# Replacements in a minibinder against an abasic site processing protein

The target was an abasic site processing protein from Gammaproteobacteria, and the binder was a helical minibinder of 90 residues.

Target sequence: MCGRLNVVTDPLCQLVTEQLGLKFHAPTNQDLRPTQQVEVITTTQRHDLLHQLSTEWGIQPSWANRILINAQAETVATKRTFQLAFKQHRCVVPCSGWYEWQQQEGQSRKTKYLFSEATGQPLYMAGIYFPHVDSRAQLVTLTTAPTEQCAAYHHRMPLLIRPTEVEFWLNSQAEALTPLLAAPEDIALNVVAR

Starting design: MKNGVTKKEEDDFYETLDKAKDVYENSADDEEGQKKLDKLLEKAAKQVLFFLKNGVSFEDIIDEDVYDRHDPLLPDLLEKLQKLIDEDKR

All structures and outcomes described here were computed, and none was measured in an experiment.

The starting design met a target surface made mostly of loops and rich in arginine and lysine. On the binder's first helix, K21, Y24 and E25 gathered around target M1, and the following loop placed D29 against target K79 and F82. The second helix brought Q34, L37 and D38 to target R66. Farther along, binder D63, D65, D68, D71 and D76 formed salt bridges with target R109, R4, R33, K112 and R66. Each mutant was compared with its parent, the best design up to that point.

Mutant 1. D38S, in the binder's second helix, was predicted to be harmful. The aspartate had formed a hydrogen bond with target N65 and a salt bridge with target R66, whereas the serine kept no stable contact. Serine is shorter and uncharged, so it probably could not stand in as the arginine's partner. The starting design remained the parent.

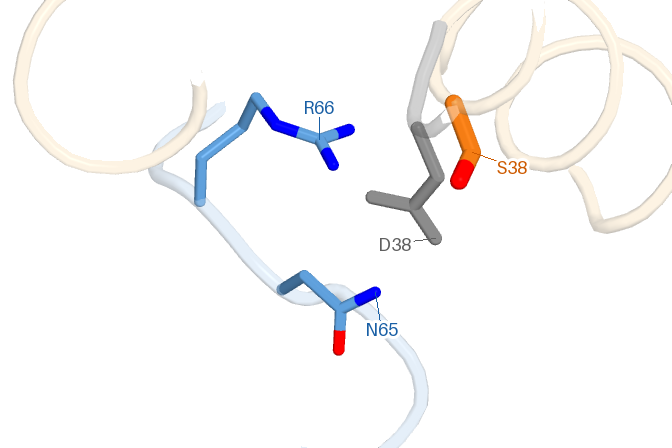
D38S with target N65 and R66, showing the old side chain in gray, the new one in orange and target residues in blue. Dashes in these pictures mark polar contacts in a single prediction; only those that persist from model to model count as bonds in the text.

Mutant 2. With N26D in the first helix, predicted affinity increased. The asparagine had only grazed target Q72 and H155. The aspartate made a hydrogen bond to H155, and its backbone made another to Q72. The two side chains are almost the same size, so the gain plausibly came from the carboxylate, a strong hydrogen bond acceptor. This mutant became the parent.

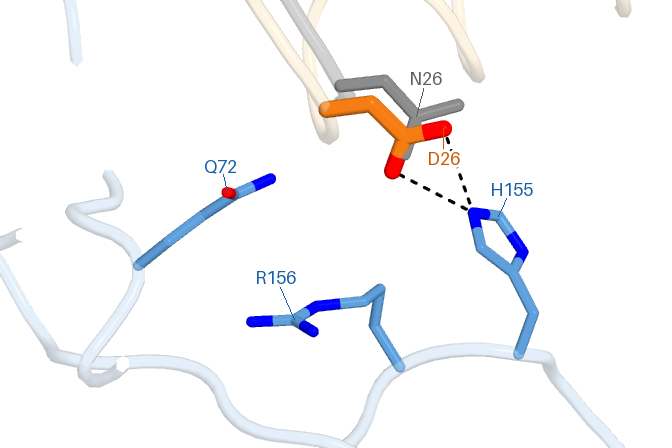
N26D with target Q72, H155 and R156.

Mutant 3. K21H, also in the first helix, was predicted to be harmless. Histidine rested against target M1 just as lysine had, which may explain why little changed. Binder Y14 picked up contacts with target S108 and R109, without an overall benefit. The replacement was not kept.

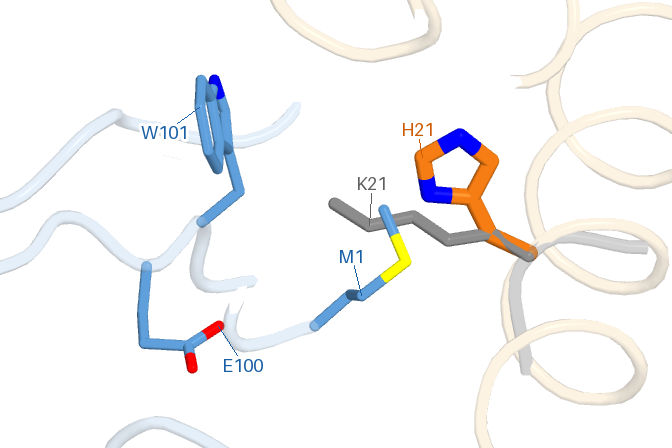
K21H with target M1, E100 and W101.

Mutant 4. The predicted effect of D68I, in the third helix, was negative. The aspartate had paired with three positive target residues, R4, R33 and K112, although it also lay near the negative target D31. Isoleucine kept the backbone hydrogen bond to R4 and packed against R4 and target W101, but it could form no salt bridges. Binder D71 also lost its bridge to R33. Hydrophobic contact seemed a poor substitute for charge pairing here, and D68 stayed.

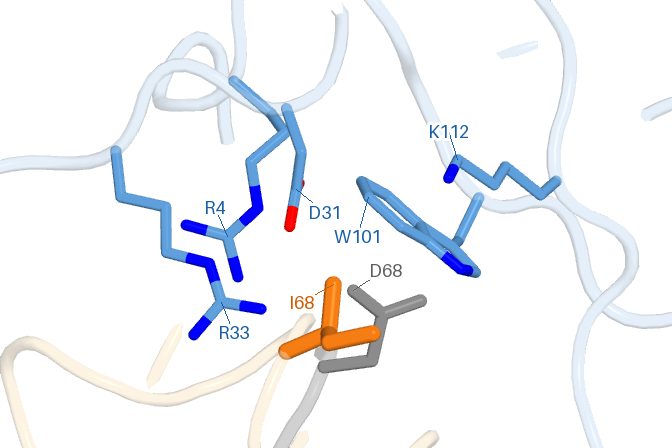
D68I with target R4, D31, R33, W101 and K112.

Mutant 5. The E25R mutant, altered in the first helix, was predicted to bind worse. The glutamate had touched target M1, H154 and R156, with hydrogen bonds to H154 and the M1 backbone. Arginine kept the H154 bond and turned an unfavorable approach to target E100 into a salt bridge. However, it lost the M1 backbone bond and the R156 contact, and binder P72 came away from M1. The new salt bridge apparently did not repay those losses, and the parent was retained.

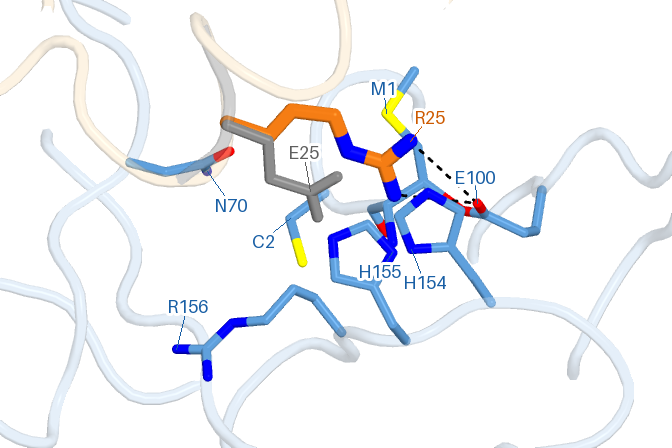
E25R with target M1, C2, N70, E100, H154, H155 and R156.

Mutant 6. A28G in the loop after the first helix and P72E in the third helix together lowered predicted affinity. Binder residue 28 made only faint contact with target W63 and L68 in either form. At position 72, proline's contact with target M1 gave way to a glutamate that bridged to target R4 and rested on target P34. Meanwhile, binder Y24 lost its packing against target M1 and R66 and its hydrogen bond to the target I67 backbone. That loosening may have been the cost, though neither replacement could be blamed individually. The pair was set aside.

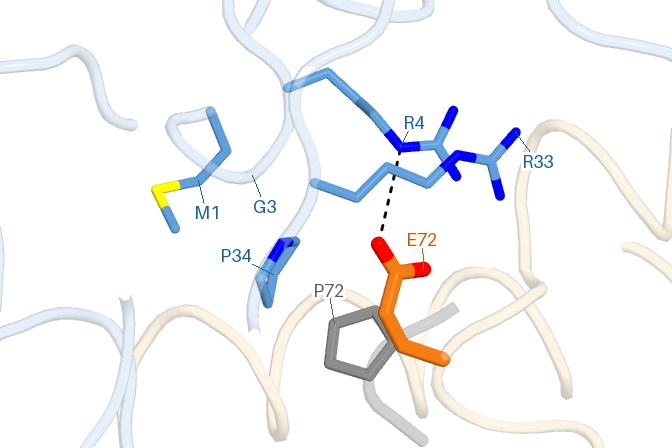
P72E with target M1, G3, R4, R33 and P34.

Mutant 7. D29K in the loop and Q34H in the second helix were predicted to be very harmful as a pair. The aspartate had formed a salt bridge with target K79. The lysine lost it, making hydrogen bonds to target N70 and T81 instead while still touching target F82. Histidine preserved much of what glutamine had done, including packing against target W63 and A64 and a hydrogen bond to target R66. The charge reversal was therefore the likelier culprit, but it was not tested alone. Neither replacement was kept.

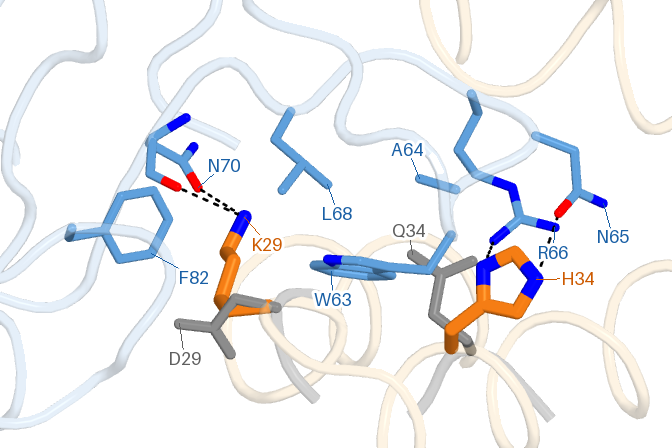
Q34H and D29K with target W63, A64, N65, R66, L68, N70 and F82.

Mutant 8. Combining K21M, A28G and P72E had a positive predicted effect. Methionine lay against target M1, as lysine had, and the glycine hardly touched the target. Binder E72 bridged to target R4 and contacted both M1 and P34, while the backbone of binder Y67 gained a hydrogen bond to target R33. Some contacts disappeared, including the bridge from binder D18 to target K110.

This mutant differed from mutant 6 only by K21M, so the methionine made the difference in that background, where binder Y24 now kept its contacts. An uncharged, flexible side chain may suit the greasy M1, although the contacts at position 21 did not themselves explain the gain. All three replacements passed into the new parent.

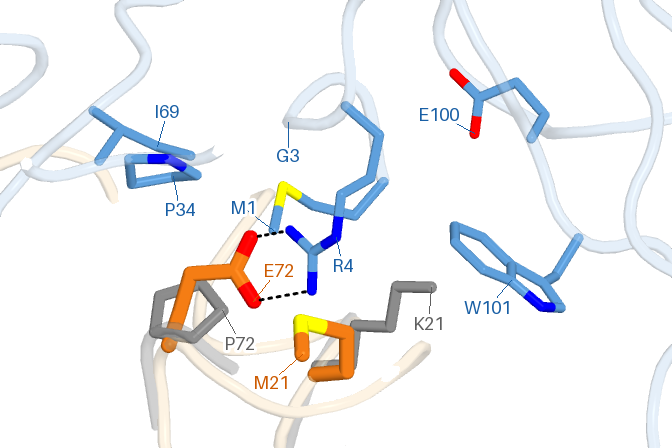
P72E and K21M with target M1, G3, R4, P34, I69, E100 and W101.

Mutant 9. Predicted affinity decreased with E25F. The glutamate's contacts with target H154 and R156 were lost, including its hydrogen bond to H154. Phenylalanine packed against target M1, G3 and I69, and its backbone bonded to target N70. Binder M21 and Y24 both lost contact with M1, suggesting that the bulky ring crowded out its neighbors. The parent was unchanged.

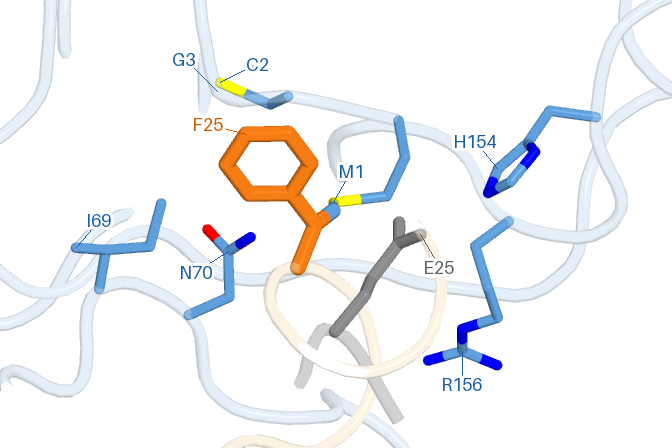
E25F with target M1, C2, G3, I69, N70, H154 and R156.

Mutant 10. L37K, in the second helix, was predicted to bind much worse. Leucine had lain against target R66, but lysine scarcely reached it, and binder Q34 lost its hydrogen bond to the same arginine. Repulsion between the two positive side chains was a likely cause. L37 was retained.

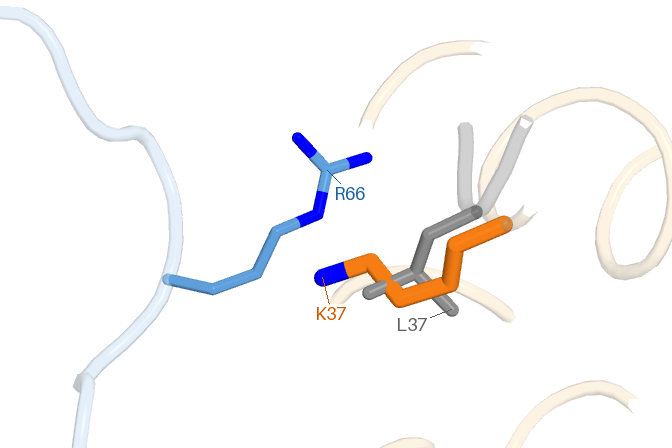
L37K with target R66.

Mutant 11. M21T and D26P, both in the first helix, were jointly predicted to be harmful. Threonine lost the methionine's contact with target M1. Proline gave up the aspartate's hydrogen bonds to target Q72 and H155, and instead lay against target M1, I69 and N70, with backbone hydrogen bonds to the last two. The binder shifted on the target, gaining salt bridges from its D18 and D22 while its E25 lost hold of M1 and H154. Proline can distort a helix, which may have contributed, but the two effects could not be separated. Both replacements were dropped.

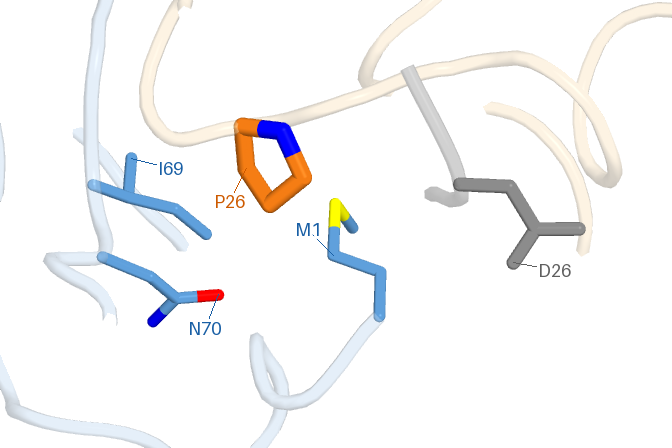
D26P with target M1, I69 and N70, with the old binder laid onto the new pose.

Mutant 12. For D68W, the predicted effect was negative. Tryptophan kept the backbone hydrogen bond to target R4 and packed against target D31, but the aspartate's salt bridges to target R33 and K112 were gone, as was its contact with target W101. As with isoleucine, losing the negative charge seemed to outweigh any new packing. D68 stayed.

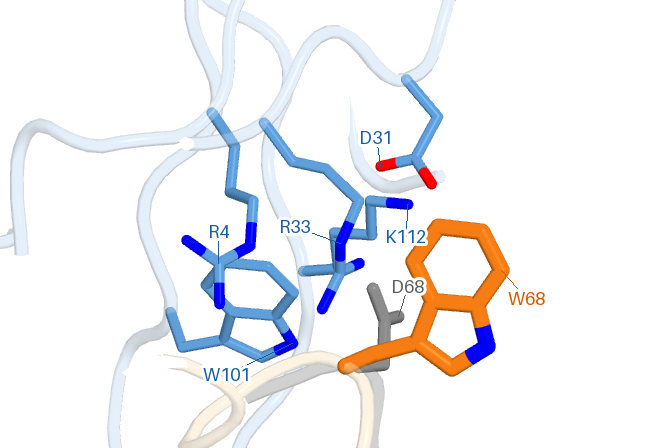
D68W with target R4, D31, R33, W101 and K112.

Mutant 13. Y24W and E25T, neighbors in the first helix, were together predicted to be helpful. Tryptophan kept the tyrosine's contacts with target R66 and I69 and its hydrogen bond to the target I67 backbone. It left target M1 and spread onto target P34 and I67. Threonine gave up the glutamate's contacts with target H154 and R156, but stayed against M1, bonded to its backbone and made a backbone hydrogen bond to target N70. A broader ring beside a smaller polar residue may have fitted this patch more closely, although neither was tested alone. This mutant became the parent.

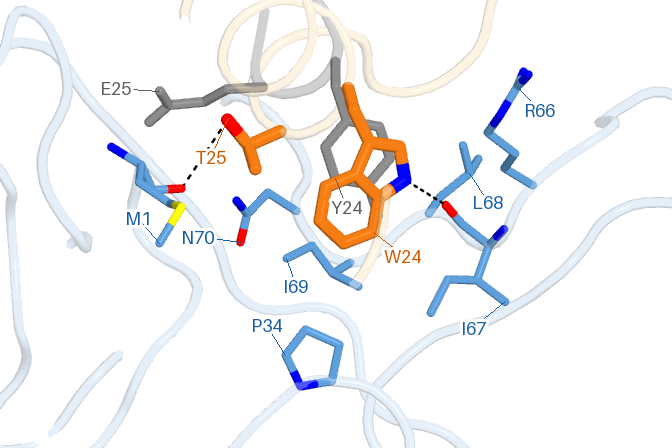
E25T and Y24W with target M1, P34, R66, I67, L68, I69 and N70.

Mutant 14. E72K, in the third helix, decreased predicted affinity. Lysine still touched target P34 and added a hydrogen bond to its backbone, but the glutamate's salt bridge to target R4 was lost. Binder D68 took over that pairing, while binder W24 lost its hydrogen bond to target I67. A positive charge was probably unwelcome so near R4, and E72 was kept.

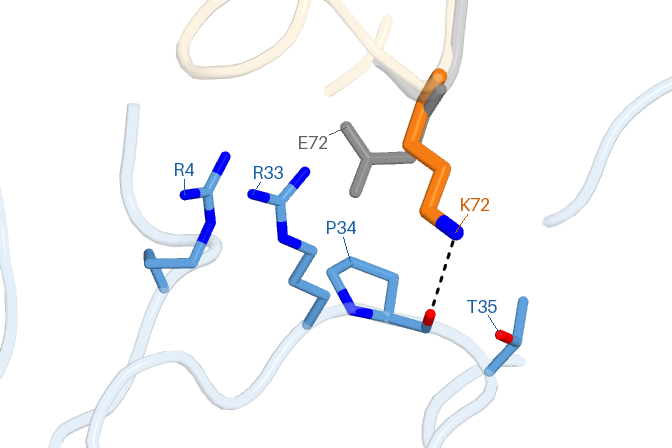
E72K with target R4, R33, P34 and T35.

Mutant 15. L37N left predicted affinity essentially unchanged. Asparagine exchanged leucine's packing against target R66 for a hydrogen bond to it, and contacts along the binder's first helix were both gained and lost. Set beside L37K, this suggested that the position tolerated polarity, and that lysine's charge had been the problem. The parent kept its leucine.

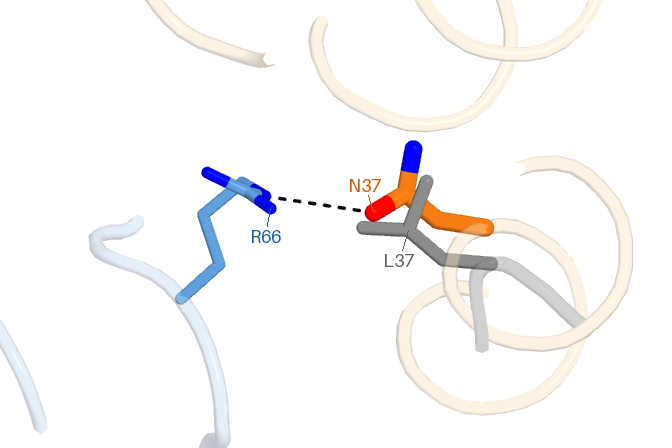
L37N with target R66.

Mutant 16. The combination of E10Y, D29E and D68Y was predicted to bind far worse. Binder position 10, in the first helix, had little or no target contact before or after. At position 29, the longer glutamate still touched target K79 and F82, but lost the salt bridge to K79 and the contacts with target W63 and T81. At position 68, tyrosine packed against target R33, W101 and K112 and formed a hydrogen bond to K112, in place of the aspartate's salt bridges to R33 and K112. The lost charge pairs at both sites probably mattered, in unknown proportions. None of the three was kept.

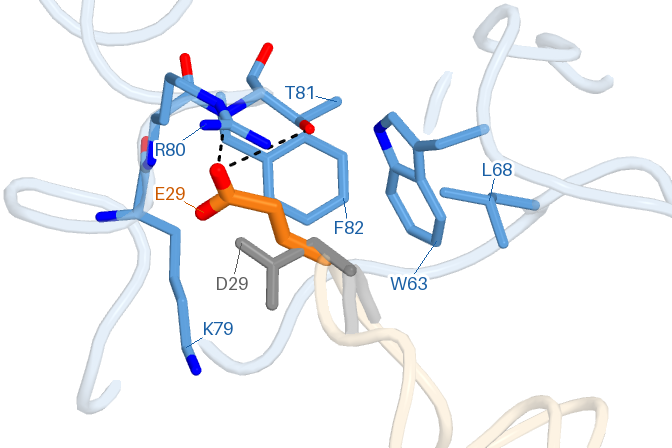
D29E with target W63, L68, K79, R80, T81 and F82.

The best design overall was mutant 13, which carried K21M, Y24W, E25T, N26D, A28G and P72E. It was predicted to bind far better than the starting design, and its interface was modelled with confidence.

Final design: MKNGVTKKEEDDFYETLDKAMDVWTDSGDDEEGQKKLDKLLEKAAKQVLFFLKNGVSFEDIIDEDVYDRHDELLPDLLEKLQKLIDEDKR

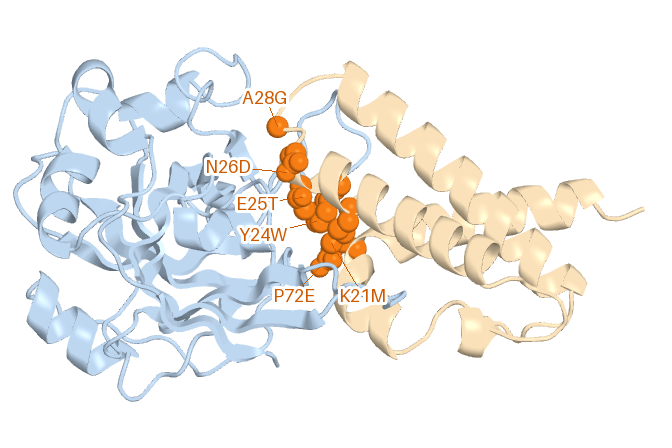
The whole final complex, with the target in pale blue, the binder in pale orange and the side chains that differ from the start as orange spheres.

Above all, the predictions favored acidic binder side chains facing the target's positive residues. Aspartate suited position 68, beside target R33 and K112, and position 38, beside target R66. Glutamate was preferred to lysine at position 72, beside target R4. Aspartate at position 29 paired with target K79, and both mutants that replaced it fared far worse, although each carried other changes.

Along the binder's first helix, the predictions favored aspartate at 26 for a hydrogen bond to target H155, and methionine at 21 against target M1 in the company of G28 and E72. Tryptophan at 24 and threonine at 25 were favored as a pair, covering target M1, P34 and the loop from R66 to N70. Position 37 accepted either leucine or asparagine against target R66.

The predictions argued against lysine at binder positions 37 and 72, arginine or phenylalanine at 25, serine at 38, and hydrophobic or aromatic residues at 68. On this target, extra packing generally did not make up for a lost salt bridge.